# Designing an antibody Fv against an Achromobacter Cro/CI family transcriptional regulator

The surface that this antibody covers on its target, a Cro/CI family transcriptional regulator from Achromobacter, spans helices and a proline-rich loop near the C-terminus. It mixes charged side chains with hydrophobic ones. All structures and binding outcomes here are computed predictions, not laboratory measurements.

Target sequence: MLAHSEAQAIVRTAIRNAGGVTKWARRFGIQRGSIYEWIERAEVPSDRAVIIERESCGVAKRQDLRPNDYWDWWPDLPRPKERE

Starting Fv: VH: EVQLLESGGGLVQPGGSLRLSCAASGFTISDRYMSWVRQAPGKGLEWVSSIKLDGSRFYYADSVKGRFTISRDNSKNTLYLQMNSLRAEDTAVYYCARFNWSLMLSEDDEDVWGQGTTVTVSS VL: QAVLTQPASLSASPGASASLTCTLRSGKNVYQAAFYWYQQKPGSPPQYLLRYMSEEIKQQGSGVPSRFSGSKDASANAGILLISGLQSEDEADYYCMIARRTGMVFGGGTKLTVL

Structure prediction before any mutation:
């Protein structure tokens, strides 16, 4: 598990590298504030994370958009460490 | 077009062994999650085993761990299930299936089931 | 403790709608999961109907009529298969499934009767 502030930084960086908050707010038809909430929670909604990874051609990855729980729902992704 | 054909089922005594095969056509199994799912008579679907896209990880239901081995031969485009130490509760129709777990593959890659092969474990 | 719970049976009249629920009991929020749905008629293998994660991430199986659709009910933490305009051939067993890190998880199935 990452510290919350580390997870927030990872999500923020992933969104910035994929084109930024304004781009994705426009793409999803939502307010920029909603994207900032995702960053504050360090959890992009799972369907949005899939879309961001697809449309950024892998620049932002699902594991970086949900750093603290992605391994529970996406069996195609490796864990950050051997957690049991 | 896209098809999965299971074979190798039959009658076997408890403690015996059996090898199931699943021949795939219309797609390449090395690019997919492939699974075995079984259904005991009158019961629901039970996941048995899966092999990951890159072949690096193998997954087994607790009820079959240590007794069953999933494998594939990419040159024959065929999935296998080696079943050892068979028990009466392993009696079921065994289905081969392809699933798109990643959601990152093409939308054309829908789930596919085979027709099944019957395994009966009886003394 | 079942991860996915489906009612054992459901009855509905021809022309009506059936809402088949698949309740996620433990672990994670239903919005994180992609729900897969299968139809099985007696003596036949299961057939893929559709998968639903969200309105933007969903897939209808080839040849599956548009009267079959997926959704989610957040308040019930459940995936939903909606079958509208019920026909007699819709009488079958319906299974939901989600993929988890350690494998696939199936619901127990719902027998839909059309009377």
């Amino acid at each position: 598990m990452l510290a919350h502030s580390e997870a927030q930084a990872i999500v923020r960086t992933a969104i910035r590298n994929a084109g930024g908050v304004t781009k994705w707010a426009r793409r999803f038809g939502i307010q920029r504030g909603s994207i900032y909430e995702w960053i504050e929670r360090a959890e992009v909604p799972s369907d949005r994370a899939v879309i961001i990874e697809r449309e950024s051609c892998g620049v932002a990855k699902r594991q970086d958009l949900r750093p603290n729980d992605y391994w529970d729902w996406w069996p195609d992704l490796p864990r950050p460490k051997e957690r049991e | 077009e896209v098809q999965l054909l299971e074979s190798g089922g039959g009658l076997v005594q408890p403690g015996g062994s059996l090898r199931l095969s699943c021949a795939a056509s219309g797609f390449t199994i090395s690019d997919r999650y492939m699974s075995w799912v079984r259904q005991a008579p009158g019961k629901g679907l039970e996941w048995v085993s899966s092999i990951k896209l890159d072949g690096s990880r193998f997954y087994y239901a607790d009820s079959v761990k240590g007794r069953f081995t999933i494998s594939r031969d990419n040159s024959k485009n065929t999935l296998y299930l080696q079943m050892n130490s068979l028990r009466a509760e392993d009696t079921a129709v065994y289905y081969c299936a392809r699933f798109n777990w990643s959601l990152m593959l093409s939308e054309d890659d829908e789930d596919v089931w085979g027709q099944g092969t019957t395994v009966t474990v009886s003394s | 403790q079942a991860v996915l719970t489906q009612p054992a049976s459901l009855s509905a009249s021809p022309g009506a709608s059936a809402s088949l629920t698949c309740t996620l009991r433990s672990g994670k929020n239903v919005y994180q999961a992609a729900f897969y749905w299968y139809q099985q008629k007696p003596g036949s293998p299961p057939q893929y109907l559709l998968r639903y994660m969200s309105e933007e991430i969903k897939q209808q199986g080839s040849g599956v009529p548009s009267r079959f659709s997926g959704s989610k009910d957040a308040s019930a933490n459940a995936g939903i298969l909606l079958i509208s305009g019920l026909q007699s051939e819709d009488e079958a067993d319906y299974y939901c499934m989600i993929a988890r890190r350690t494998g696939m998880v199936f619901g127990g199935g719902t027998k839909l009767t059309v009377l």

Binder residues carry H: for the heavy chain or L: for the light chain, and target residues have no prefix. Numbering is sequential along each chain. Each step edits the working design, meaning the best so far, and only improvements are carried forward. Edits made together share their outcome.

1. Would H:Met104Arg, H:Leu105Glu and L:Ala99Phe be expected to mature affinity? Prediction: no, affinity stays about flat. In CDR-H3, H:Arg104 forms a salt bridge with Glu53, and H:Glu105 forms one with Arg54. However, methionine's packing is lost, the new arginine sits near the positive Arg62, and H:Ser102 loses its hydrogen bond to Arg62. L:Phe99 rests on Pro75, as alanine does. The gains and costs may cancel.

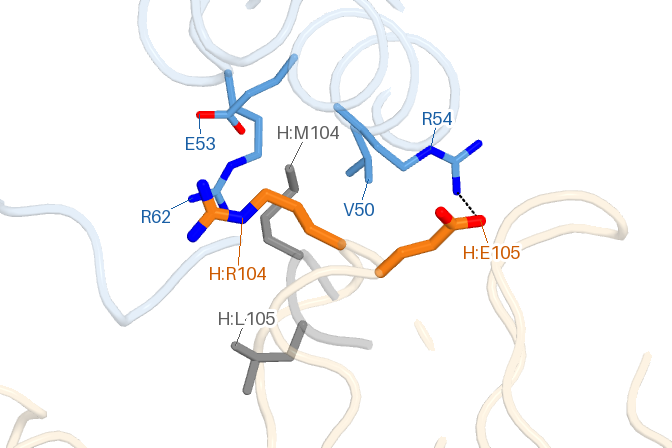
H:Met104Arg and H:Leu105Glu are shown with Glu53, Arg54 and Arg62, with old side chains gray, new ones orange and target residues blue. Each close-up shows one of several predicted models, with close polar atoms joined by dashes; the text goes by what most predictions agree on, which may be fewer bonds.

2. How should the variant with H:Ser102Trp, H:Met104Trp and L:Gln32His rank against the working design? Prediction: far below it. The original heavy-chain residues both contact Arg62, and L:Gln32 hydrogen-bonds to Trp73. The variant cannot be placed reliably, so its contacts are unknown. Two tryptophans may be too bulky for this stretch of CDR-H3.

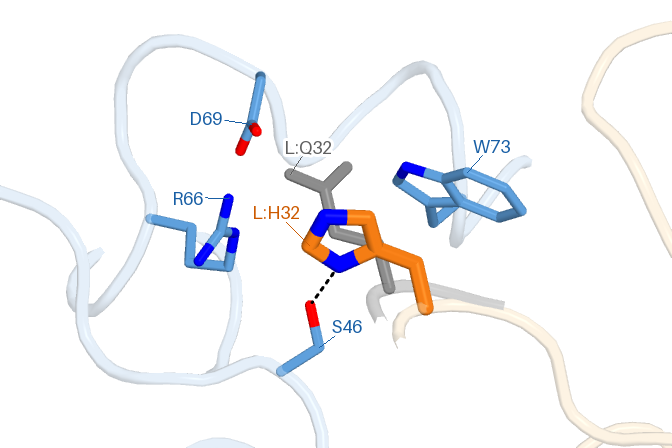
L:Gln32His is shown with Ser46, Arg66 and Trp73.

3. H:Arg57Tyr, L:Tyr31Asn, L:Ala99Ser and L:Thr102Ser make a better predicted binder: agree or disagree? Prediction: agree, it binds far better. In CDR-L3, L:Ser99 keeps alanine's contact with Pro75 and adds hydrogen bonds to the backbone of Asp72 and Trp73. A small hydroxyl plausibly suits this exposed backbone. The other new residues only graze the target, while H:Lys52 gains a bond to the Leu77 backbone. All four edits are carried forward.

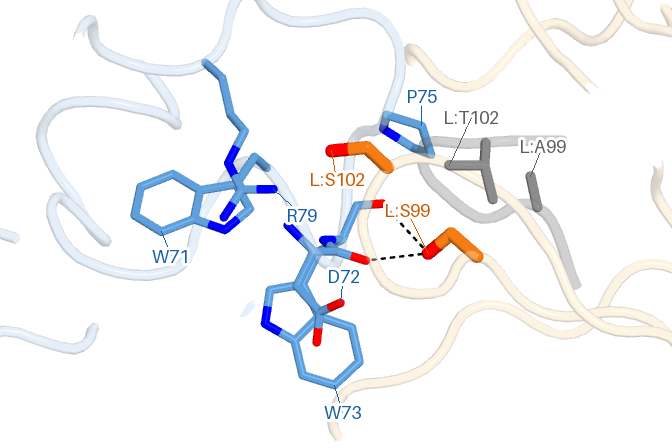
L:Ala99Ser and L:Thr102Ser appear with Trp71, Asp72, Trp73 and Pro75.

4. Does the variant with H:Lys52Ile, H:Leu103Ile and L:Arg100Lys gain or lose modelled affinity? Prediction: neither, affinity is about unchanged. H:Ile52 stays against Asp76 but gives up lysine's hydrogen bonds to the Pro75 and Leu77 backbone. H:Ile103 keeps Val50 and adds Trp74, while L:Lys100 remains peripheral. Added packing may offset the lost bonds.

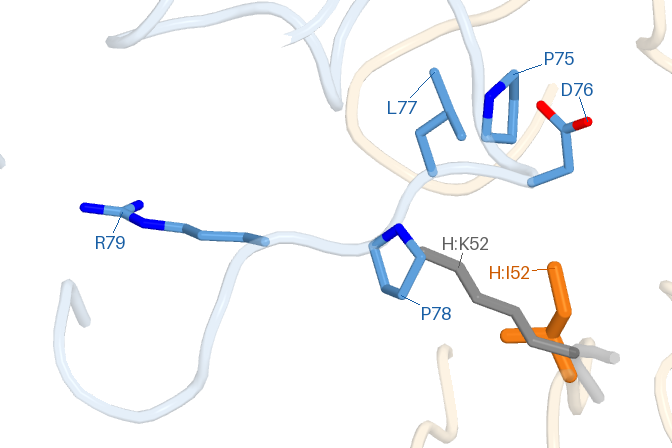
H:Lys52Ile is drawn with Pro75, Asp76 and Leu77.

5. Would adopting H:Tyr33Ala, H:Met104Arg, L:Gln32Glu and L:Met53Leu improve the working design? Prediction: no, a large setback. H:Ala33 loses the ring's contacts with Pro75 and Asp76. H:Arg104 trades broad packing for a place near Arg62, this time with no salt bridge. These costs seem to outweigh a new bridge from L:Glu32 to Arg66. L:Leu53 retains Asp47 but leaves Ser46.

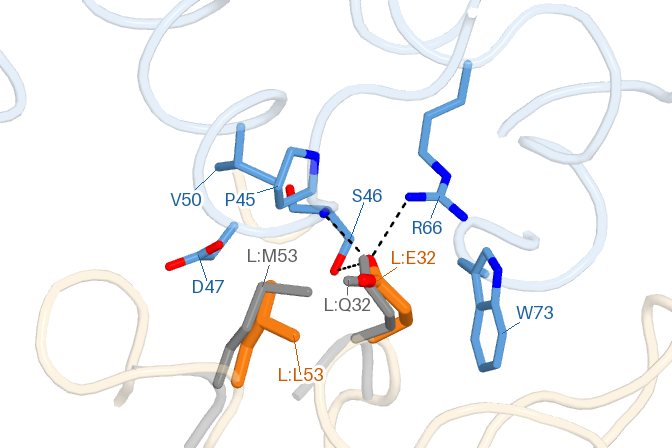
L:Gln32Glu and L:Met53Leu are shown with Ser46, Asp47, Arg66 and Trp73.

6. Would H:Leu53Tyr, H:Tyr59Phe, H:Leu103Val and L:Ser102Asp be expected to mature affinity? Prediction: no, they erode it sharply. H:Val103 still meets Val50, L:Asp102 gains a salt bridge with Arg79, and neither new aromatic residue holds the target. Elsewhere, H:Tyr33 and H:Lys52 lose contacts around Pro75. That loosening may matter, since the edited residues' own contacts explain little.

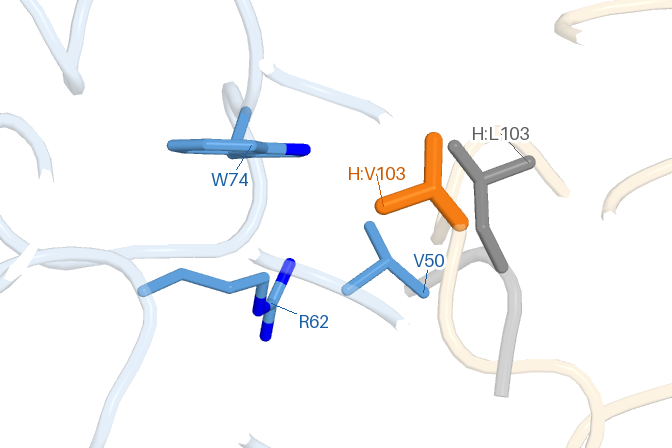
H:Leu103Val appears with Val50, Arg62 and Trp74.

7. Where should the variant with L:Gln32Thr, L:Met53Lys and L:Ser54Arg rank? Prediction: far below the working design. L:Gln32 bonds to Ser46 and Arg66, while the two original CDR-L2 residues lie against Asp47. Positive charges might seem suited to that aspartate, but no dependable arrangement emerges. Threonine may be too short, or the basic side chains too long.

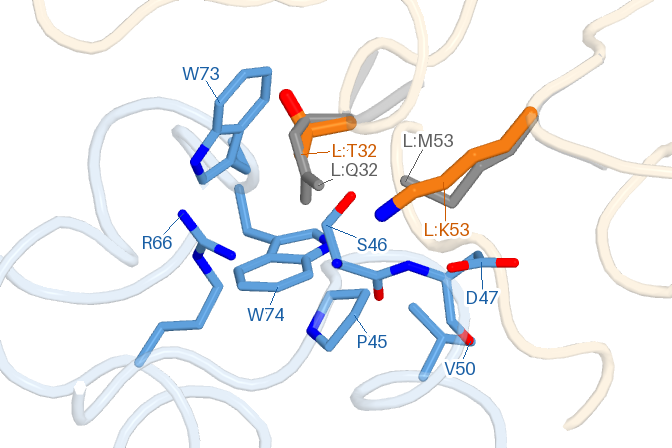
L:Gln32Thr and L:Met53Lys are laid onto the earlier design's pose, with Ser46, Asp47, Arg66 and Trp73.

8. L:Asn29Ser, L:Ser54Arg and L:Ile57Met make a better predicted binder: agree or disagree? Prediction: disagree, it binds far worse. In the working design, L:Ile57 covers Val50 and Ile51, L:Ser54 meets Asp47, and L:Asn29 brushes Trp73. The variant's placement is uncertain. L:Ser54Arg is shared with step 7, which makes it a suspect without isolating it.

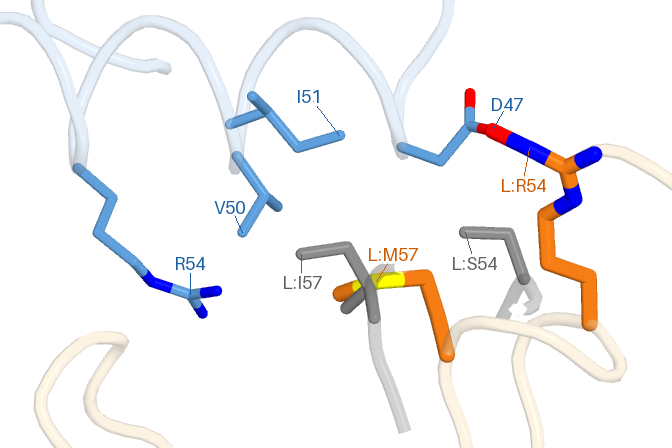
L:Ile57Met and L:Ser54Arg are drawn with Asp47, Val50, Ile51 and Arg54.

9. Does the variant with H:Leu53Gln, L:Lys28Arg and L:Met53Leu gain or lose modelled affinity? Prediction: it gains affinity. Where lysine makes no lasting contact, L:Arg28 in CDR-L1 forms a salt bridge with Asp72, bonds to its backbone and lies against Trp73. Arginine's flat, charged tip plausibly suits an acid beside an aromatic ring. L:Leu53 keeps Asp47, and H:Gln53 stays off the target. All three edits are carried forward.

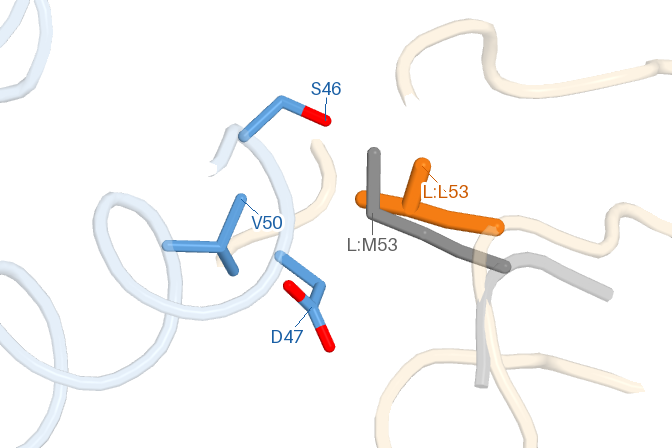
L:Met53Leu is shown with Ser46, Asp47 and Val50.

10. Would adopting H:Tyr59Pro, H:Ser102Asp, L:Arg100Gln and L:Arg101Tyr improve the working design? Prediction: no, a major setback. H:Pro59 loses tyrosine's hold on Pro78 and Arg79. L:Gln100 drops a bond to Arg79, although L:Tyr101 makes one. H:Asp102 pairs with Arg62 but also approaches the negative Asp76. The binder shifts and sheds other packing, which the new polar contacts apparently cannot repay.

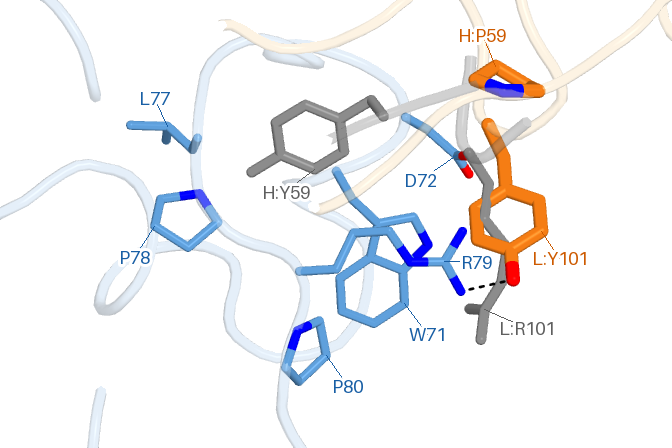
L:Arg101Tyr and H:Tyr59Pro appear with Trp71, Pro78 and Arg79.

11. Would H:Leu105Tyr, L:Asn29Ile and L:Gln32Ile be expected to mature affinity? Prediction: no, they erode it greatly. Both isoleucines contact Trp73, but L:Ile32 cannot make glutamine's side-chain hydrogen bonds to Ser46. Nearby, L:Arg28 loses its Asp72 salt bridge and Trp73 contact, while H:Tyr105 gives up leucine's contact with Arg54. Hydrophobic packing seems a poor substitute for the polar network of CDR-L1.

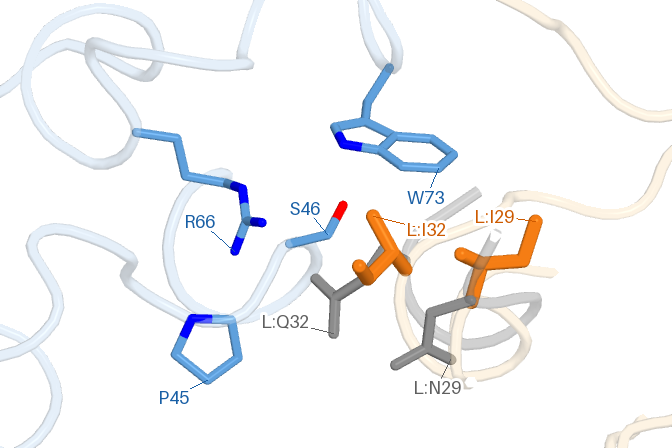
L:Gln32Ile and L:Asn29Ile are drawn with Ser46, Arg66 and Trp73.

12. How should the variant with H:Tyr59Trp, L:Tyr36Arg, L:Leu53Gly and L:Gly103Pro rank? Prediction: far below the working design. The edits replace residues resting on Pro78 and Arg79 (H:Tyr59), Pro75 (L:Tyr36) and Asp47 (L:Leu53). The glycine and proline changes may also reshape their loops. Without a trustworthy structure, contacts cannot settle the cause.

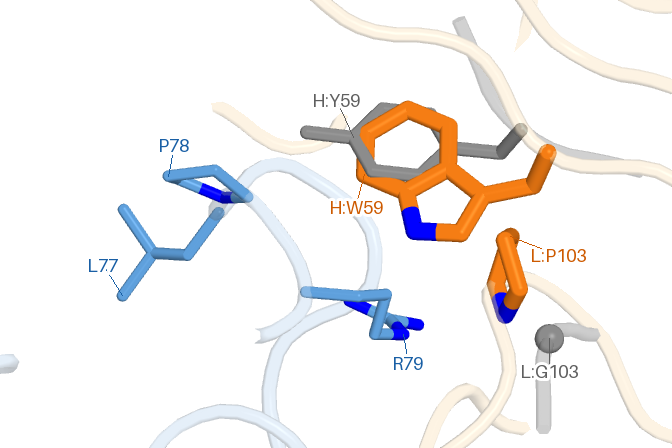
H:Tyr59Trp and L:Gly103Pro are laid onto the earlier design's pose, with Leu77, Pro78 and Arg79.

13. H:Asp31Thr, H:Lys52Ile and H:Trp101Phe make a better predicted binder: agree or disagree? Prediction: agree, it binds better. H:Ile52 settles against Asp76 and Pro78. Here the lysine only skims Pro78, so replacing it may cost less than in step 4. H:Phe101 keeps Pro75 with a smaller ring, and H:Thr31 makes no lasting contact. H:Tyr33 regains Pro75, and H:Ser102 its bond to Arg62. All three edits are carried forward.

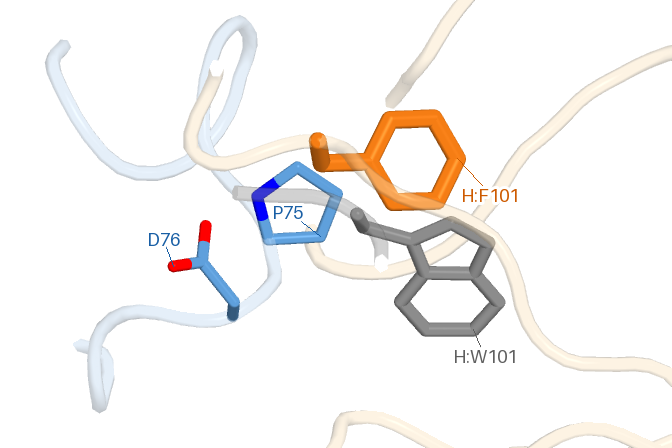
H:Trp101Phe is shown with Pro75 and Asp76.

14. Does the variant with H:Tyr33Ala, H:Leu103Gln, L:Leu53Ile and L:Ile57Asp gain or lose modelled affinity? Prediction: it loses a great deal. H:Gln103 and L:Asp57 both abandon Val50, and the aspartate lands near the like-charged Asp47. H:Ala33 loses Pro75, and L:Ile53 moves from Asp47 to Trp73 as the binder shifts. Polar residues probably suit the hydrophobic Val50 and Ile51 patch poorly.

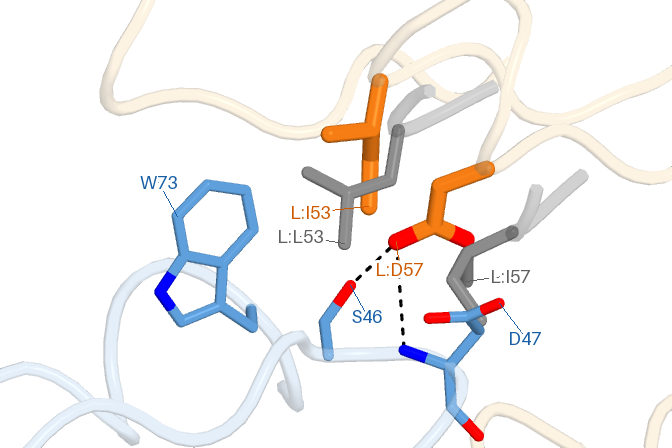
L:Ile57Asp and L:Leu53Ile appear with Ser46, Asp47 and Trp73, with the old binder laid onto the new pose.

15. Would adopting H:Ser102Gly, H:Leu103Ile and L:Arg100Lys improve the working design? Prediction: no, a setback. H:Gly102 loses the backbone hydrogen bond to Arg62. H:Ile103 packs more widely but drops its bond to Arg54, and H:Met104 loses Val50 and Glu53. The latter two edits also occur in the neutral step 4, so glycine's flexibility is a plausible cause, though the background differs.

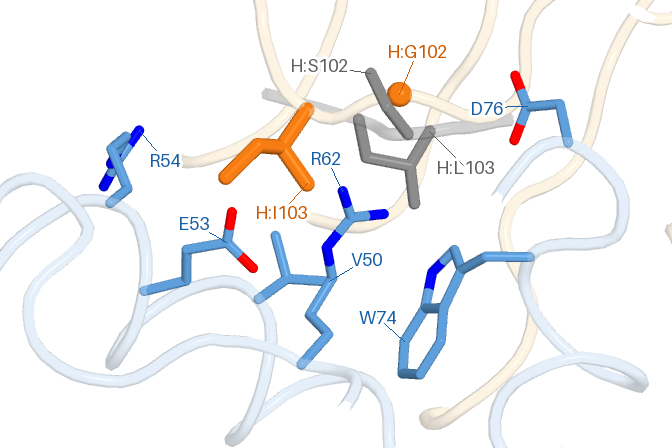
H:Leu103Ile and H:Ser102Gly are drawn with Val50, Glu53, Arg54 and Arg62.

16. Would L:Phe35Val, L:Glu56Ser and L:Ser99Pro be expected to mature affinity? Prediction: no, they erode it. L:Ser56 exchanges salt bridges with Arg27 and Arg48 for a backbone bond to Arg54. L:Pro99 rests on Trp73 and Pro75 but lacks serine's hydrogen bonds. Either loss could matter, while neither L:Phe35 nor its replacement engages the target.

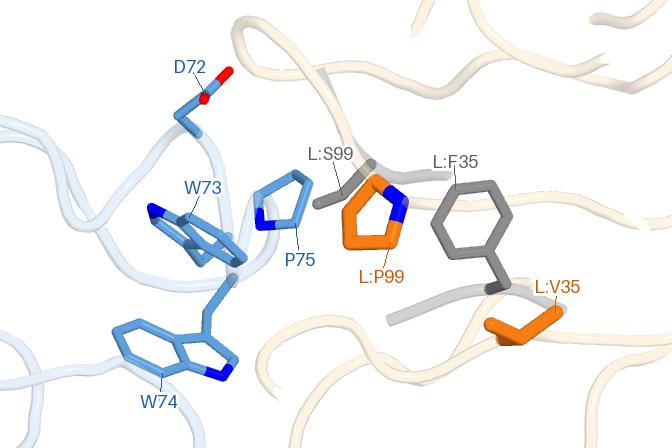
L:Ser99Pro and L:Phe35Val are shown with Asp72, Trp73 and Pro75.

17. Where should the variant with H:Tyr33Ala, H:Ser102Gly and H:Met104Leu rank? Prediction: far below the working design. H:Ala33 leaves Pro75 and scarcely reaches Asp76. H:Gly102 keeps the Arg62 bond this time, and H:Leu104 retains methionine's contacts except Arg54. Removing the tyrosine ring is a likely contributor, since steps 5 and 14 share that edit.

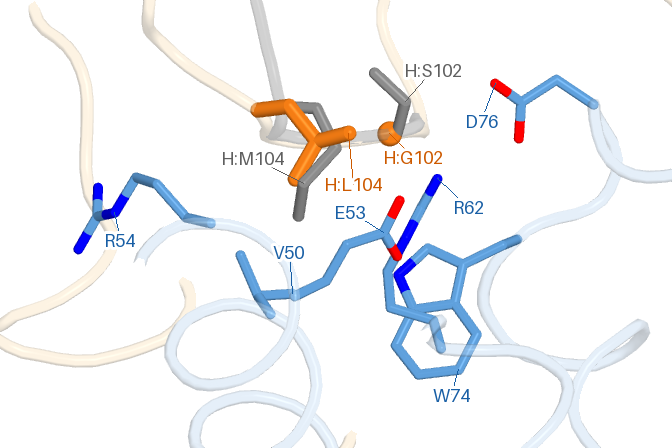
H:Met104Leu and H:Ser102Gly appear with Val50, Glu53, Arg54 and Arg62.

The best design overall comes from step 13 and combines the edits of steps 3, 9 and 13. It is predicted to bind far better than the starting Fv, and its interface is modelled with confidence.

Final Fv: VH: EVQLLESGGGLVQPGGSLRLSCAASGFTISTRYMSWVRQAPGKGLEWVSSIIQDGSYFYYADSVKGRFTISRDNSKNTLYLQMNSLRAEDTAVYYCARFNFSLMLSEDDEDVWGQGTTVTVSS VL: QAVLTQPASLSASPGASASLTCTLRSGRNVNQAAFYWYQQKPGSPPQYLLRYLSEEIKQQGSGVPSRFSGSKDASANAGILLISGLQSEDEADYYCMISRRSGMVFGGGTKLTVL

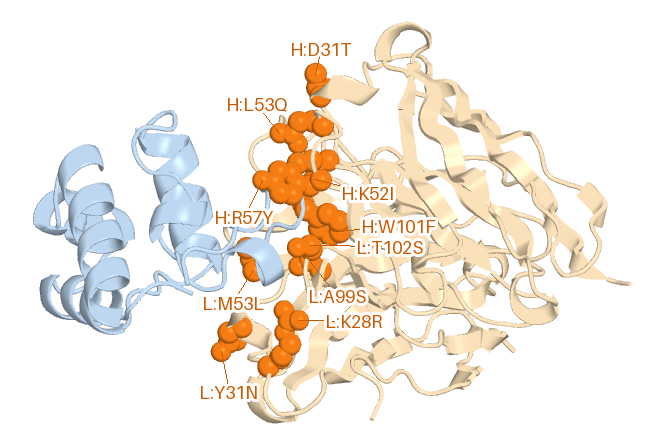
The whole final complex shows the target in pale blue and the binder in pale orange, with side chains that differ from the start as orange spheres.

What this target wants must be inferred from grouped edits. Along the loop from Pro75 to Lys81, the predictions favor aromatic and hydrophobic cover from H:Tyr33, H:Ile52, H:Tyr57 and H:Phe101. Around Val50 and Ile51, they favor the nonpolar H:Leu103, H:Met104 and L:Ile57.

Elsewhere they favor well-placed polar groups: a small hydroxyl at L:Ser99 for the Asp72 and Trp73 backbone, an amide at L:Gln32 for Ser46 and Arg66, and an acid at L:Glu56 for Arg27 and Arg48. L:Arg28 lies against Trp73, L:Leu53 and the small L:Ser54 meet Asp47, and H:Ser102 offers its backbone to Arg62.

The predictions argue against trimming H:Tyr33 to alanine, replacing L:Gln32 or H:Ser102, putting arginine at L:Ser54, or facing Val50 with polar side chains. They also favor checking the neighbours of any new salt bridge, because opposite charges sit close together on this target, and a side chain drawn to one may be repelled by the next.